# Mutating a minibinder against a xylose isomerase-like protein

The target was a bacterial xylose isomerase-like TIM barrel domain-containing protein.

Target sequence: MNLKDRIGYDAGALPLEEALQIAASHQFHYLNFNADTGANRLDNWSSDRAETVQALFQQYDIHLSLHTASSVNVAETSPFVDEAVDRYLRENVNLATQLGCEGVVVHGGYHFSDAVADRMAKSLERLKRLVEYAESVGAVLLLENLNFEPNDAEIHYLAHNVPECRYYLDAIRSESLGWAFTVNHANLVPEGIDGFLDAFGVERIGEVRLADNLGDKEVHLNPGDGNIDFAATFRRLESSGYSKFYTMAFGSLDDKLRARDMFSAYAL

Starting minibinder: GYDDFFGRYGWYDAYDLAFSLADFLQQEVQIGNSAAMVLAYRLYVFFEENPDLLDDEDFLRDAYDDAEEIAEEMRR

All structures and binding changes described here were predicted by computation, and none was measured.

## Step 1: Y12K

The calculation was essentially indifferent to Y12K, so the starting design remained the parent. In a binder loop, Y12 had rested against target R41 and N44 and hydrogen-bonded to N44. Lysine instead formed a salt bridge with target D43, but brought its positive charge near R41. The gains and losses plausibly cancelled.

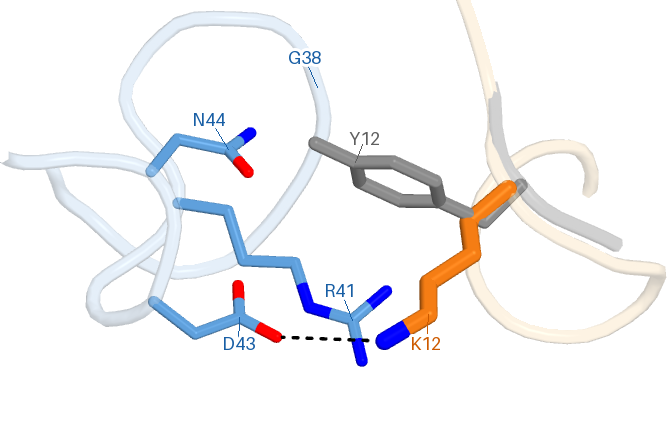
Y12K beside target R41, D43 and N44, with the old side chain in gray, the new one in orange and target residues in blue. Here and below, any dashes link polar atoms that lie close in one sampled model; the text counts only contacts that most of the models share.

## Step 2: R8F, W11Y and Q26E

Together, R8F, W11Y and Q26E were favored by the calculation, and this variant became the parent. In the binder's first helix, R8 had touched target L14 and formed a salt bridge with E18; phenylalanine lay against both, offering a broad nonpolar face suited to the leucine. Binder loop position 11 made no lasting contact before or after, and position 26 in helix 2 stayed against target F250.

Elsewhere, binder Q27 reached target A249, while binder Y9 lost target P15. Binder N33 exchanged its side-chain contacts with target E18's distant counterpart E218 for hydrogen bonds to target S70 and Y157. No single mutation could be credited with the gain.

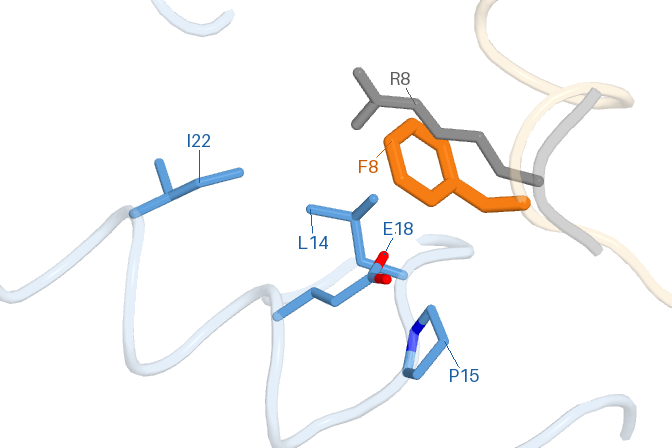
R8F with target L14, P15, E18 and I22.

## Step 3: D16Q, Q27H and Q30V

The calculation strongly disfavored D16Q, Q27H and Q30V, and they were dropped. The variant could not be placed reliably, leaving only the parent's contacts as clues. In helix 2, binder D16 had formed a salt bridge with target R41, and binder Q27 had hydrogen-bonded to target D10. In the next loop, binder Q30 had hydrogen-bonded to target H220 and N222. Removing a charge, reshaping one polar side chain and making another nonpolar may have disrupted several anchors at once.

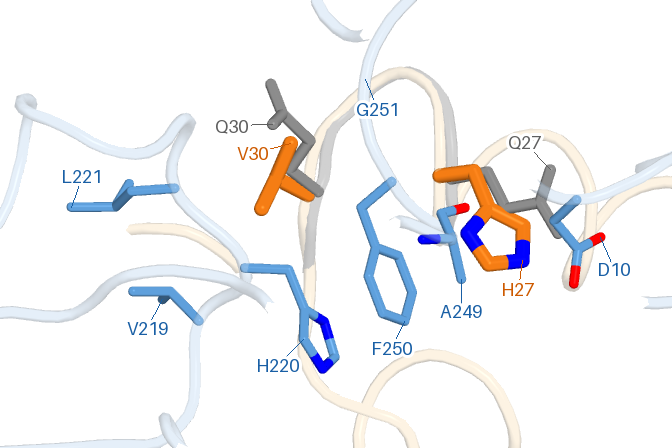
Q30V and Q27H, laid onto the parent's pose, with target D10, H220, F250 and G251.

## Step 4: F19R

F19R was disfavored, and the parent was kept. Binder F19, in helix 2, had only grazed target T37. Arginine made fuller contact there, but binder M37 lost touch with target I155. The new charge found no salt-bridge partner on the target, so the added contact may have offered little in return.

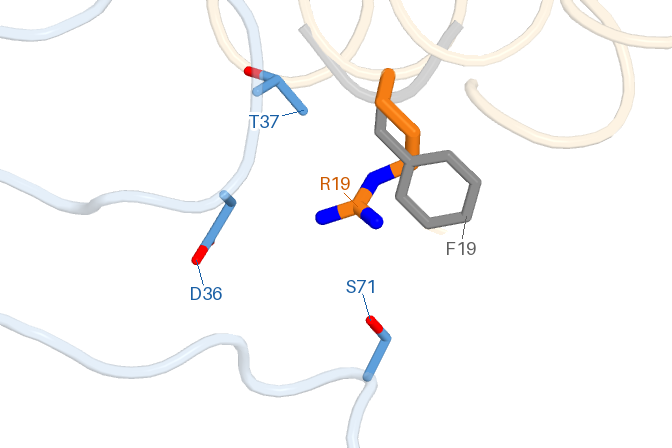
F19R near target D36, T37 and S71.

## Step 5: G32E

The single mutation G32E was heavily disfavored and was discarded. Binder G32 had sat in a loop, just brushing target E218, V219 and H220, and the variant had no dependable placement. Glycine fits tight spaces and allows unusual backbone turns. Glutamate might have crowded the site, strained the loop or repelled target E218.

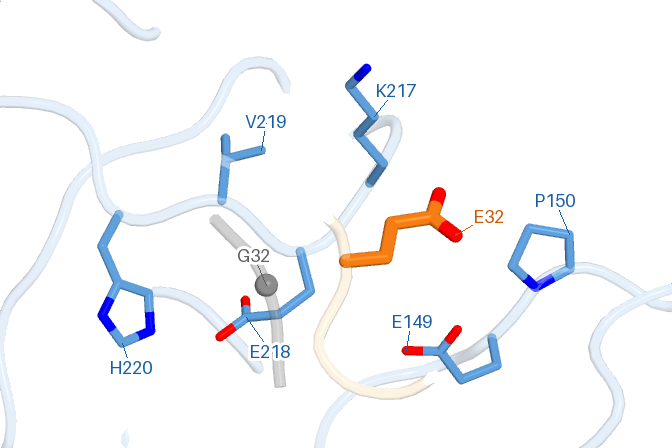
G32E alongside target E149, E218, V219 and H220.

## Step 6: F5S, D13S and M37S

The parent also survived F5S, D13S and M37S, which the calculation disfavored by a wide margin. Binder F5 in helix 1 had leaned on target A13, and binder M37 in helix 3 on target S71 and I155. The binder's loop residue D13 had no persistent partner. Small, polar serines probably gave up useful nonpolar contact, although the modelled complex was too uncertain to show this.

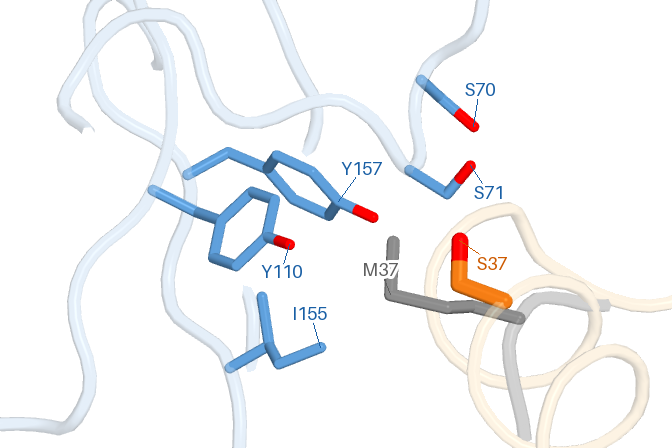
M37S with target S71, Y110, I155 and Y157.

## Step 7: F8D, S20D and N33D

F8D, S20D and N33D were strongly disfavored as a group and were not kept. In the parent, F8 had covered target L14 and E18, binder S20 had hydrogen-bonded to target T37, and binder N33 to target S70, Y157 and E218. No trustworthy arrangement emerged for the variant. Aspartates at positions 8 and 33 would each have faced a target glutamate, making repulsion a reasonable suspect.

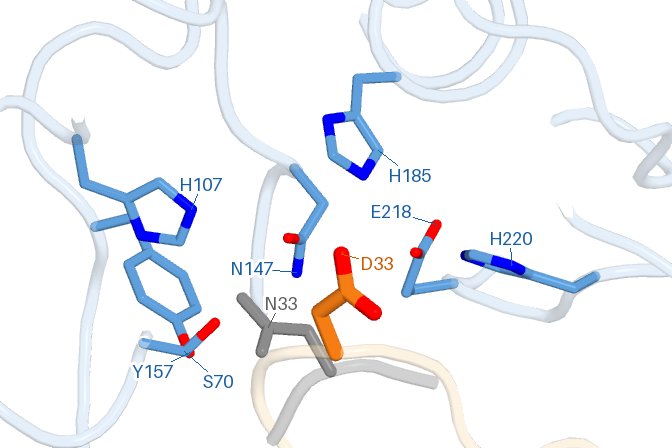
N33D among target S70, N147, Y157 and E218.

## Step 8: N33D

On its own, N33D was disfavored by the calculation, leaving the parent unchanged. This helix 3 position kept its backbone hydrogen bond to target E218 but lost those to S70 and Y157, and now held a negative charge near E218. Unlike asparagine, charged aspartate has no side-chain hydrogen to donate, which may have added to the cost.

Binder S34 gained contact with target Y157, while binder Q27 and M37 lost target A249 and I155, respectively. The setback was smaller than in step 7, suggesting that F8D, S20D or both had contributed there.

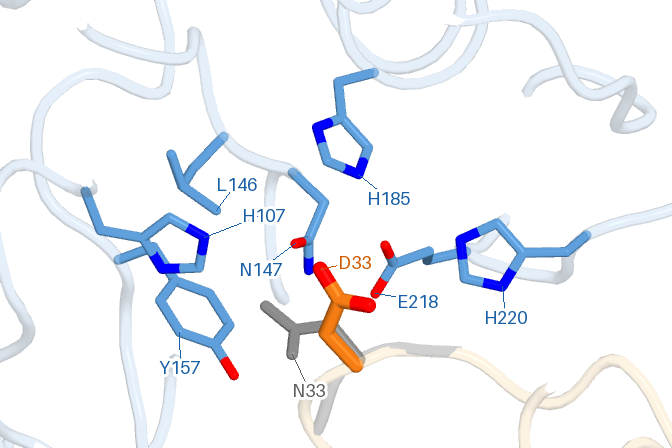
N33D with target H107, N147, Y157 and E218.

## Step 9: S34I

The calculation disfavored S34I, and serine was retained. In helix 3, binder S34 had hydrogen-bonded to target E149. Isoleucine lost that bond and instead pressed against target E149, I155 and Y157. Binder F24 and Q30 gained contacts too, but binder N33 swapped its hydrogen bond to target S70 for one to E218, and binder M37 lost target I155. Covering a carboxylate without replacing its polar partner may have cost more than the added packing returned.

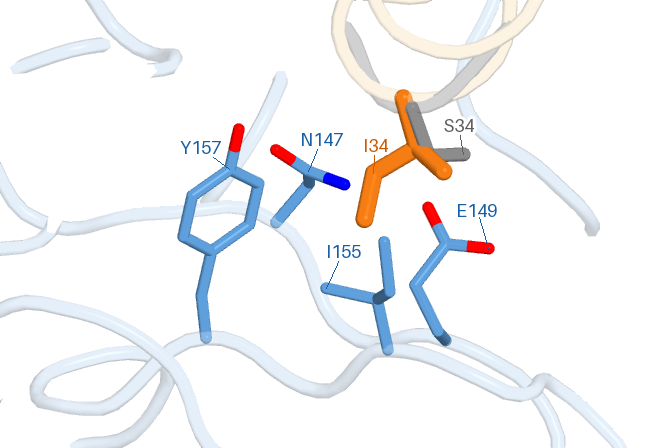
S34I beside target N147, E149, I155 and Y157.

## Step 10: F8T, Y12F and F19E

Combining F8T, Y12F and F19E gave a sharply disfavored variant, which was set aside. Binder T8 kept target L14 but no longer reached E18. Binder position 12, which in this parent touched target G38, extended to R41 and N44, and binder E19 settled against target T37. These contacts did not readily explain so large a setback. Lost aromatic bulk at positions 8 and 19 was one possible cause.

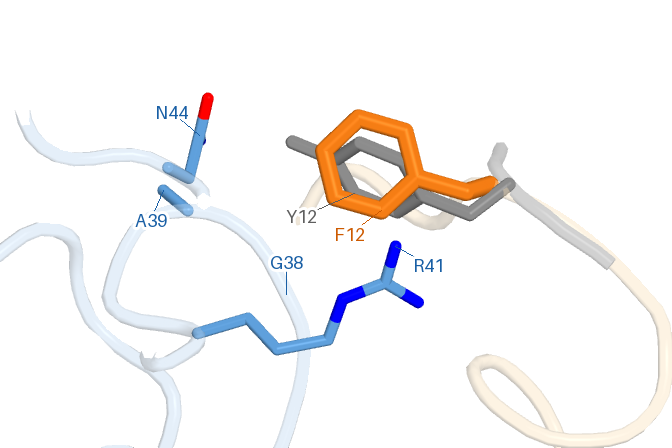
Y12F with target G38, A39, R41 and N44.

## Step 11: I31N, N33L and R75D

I31N, N33L and R75D were greatly disfavored, so the parent stood. Binder I31, in a loop, and R75, in helix 4, had used their backbones to hydrogen-bond to target H220 and K217, respectively, so any effect on those bonds would have been indirect. Leucine could not have reproduced binder N33's side-chain hydrogen bonds to target S70 and Y157. That was a plausible cause, but the variant's position on the target was unresolved.

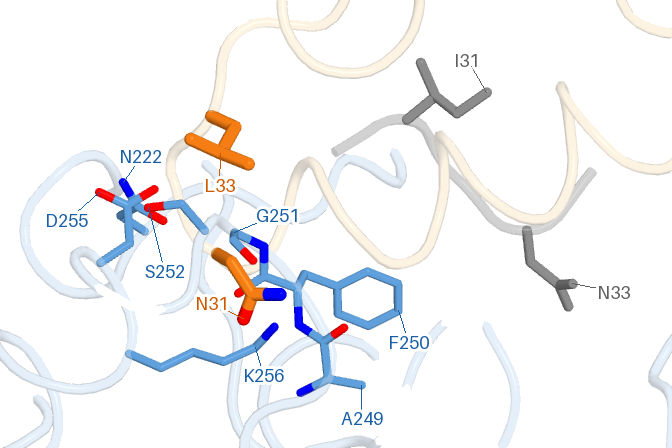
N33L and I31N, superimposed on the parent's pose, with target N222, F250, G251 and S252.

## Step 12: G10E

G10E was strongly favored by the calculation and was carried into a new parent. In the loop after the binder's first helix, glycine had made no stable contact, whereas glutamate lay against target A39. No salt bridge appeared, and this modest contact hardly explained the size of the gain. Replacing a flexible glycine may also have steadied the loop.

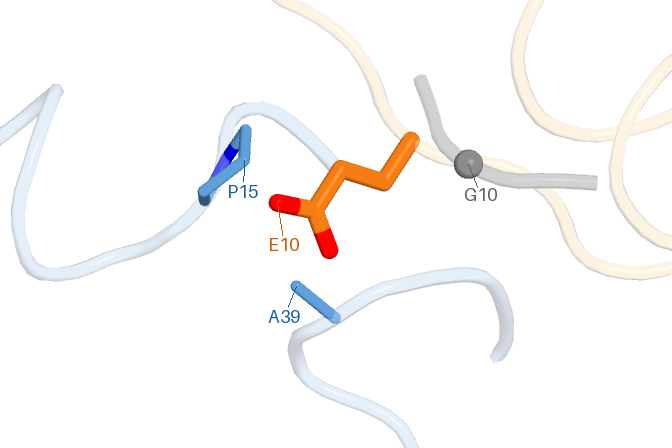
G10E near target P15 and A39.

## Step 13: Q27M, I31Q and R76A

Against the new parent, Q27M, I31Q and R76A were heavily disfavored and went no further. Binder Q27 had nestled against target A249 and F250, hydrogen-bonding to K256 and the backbone of D10. Methionine has a similar length but lacks the amide for those bonds. Binder I31 and R76 had bonded through their backbones to target H220 and K217. Losing the amide was a likely contributor, though no reliable complex was obtained.

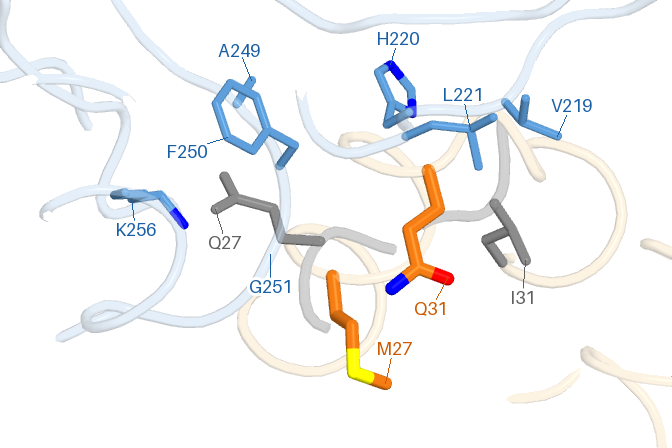
Q27M and I31Q, overlaid on the parent's pose, with target H220, A249, F250 and K256.

## Step 14: Y9M, E10T and G32Y

The calculation strongly disfavored Y9M, E10T and G32Y, and the parent was retained. Among these binder loop residues, Y9 had contacted target A13 and L14, E10 had met target A39, and G32 had skimmed target E218 to H220. The variant's placement was uncertain. As in step 5, position 32 may have lacked room for a large side chain, but the other mutations could also have mattered.

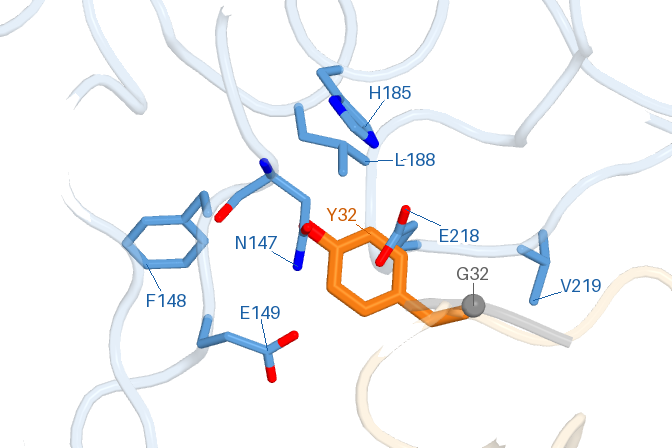
G32Y, laid onto the parent's pose, with target N147, E149, E218 and V219.

## The resulting design

The best design came from step 12 and carried R8F, G10E, W11Y and Q26E. The calculation favored it greatly over the start, and its interface was predicted with confidence.

Final sequence: GYDDFFGFYEYYDAYDLAFSLADFLEQEVQIGNSAAMVLAYRLYVFFEENPDLLDDEDFLRDAYDDAEEIAEEMRR

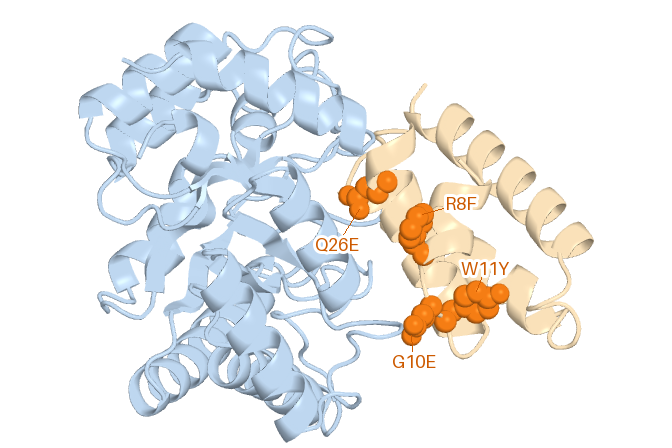
The final complex, with the target in pale blue, the binder in pale orange and side chains that differ from the start as orange spheres.

## What the predictions favored

The predictions favored a binder anchored by polar side chains. Neutral amides suited binder Q27, facing target D10 and K256; binder Q30, facing target H220 and N222; and binder N33, facing target S70, N147 and Y157. Small hydroxyls at binder S20 and S34 met target T37 and E149, while acidic binder D16 paired with target R41. Of these, only positions 33 and 34 were tested singly.

Around these anchors, the preferred design placed aromatic F8 and Y9 over target A13, L14 and E18, and nonpolar binder M37 against target S71 and Y157. Glutamate at binder position 10, beside target A39, gave the only gain traceable to one mutation.

The calculations argued against large side chains at binder position 32, aspartate at 33, isoleucine at 34 and arginine at 19. Variants that replaced several contacting residues often fared poorly, and extra packing was no assurance of stronger predicted binding.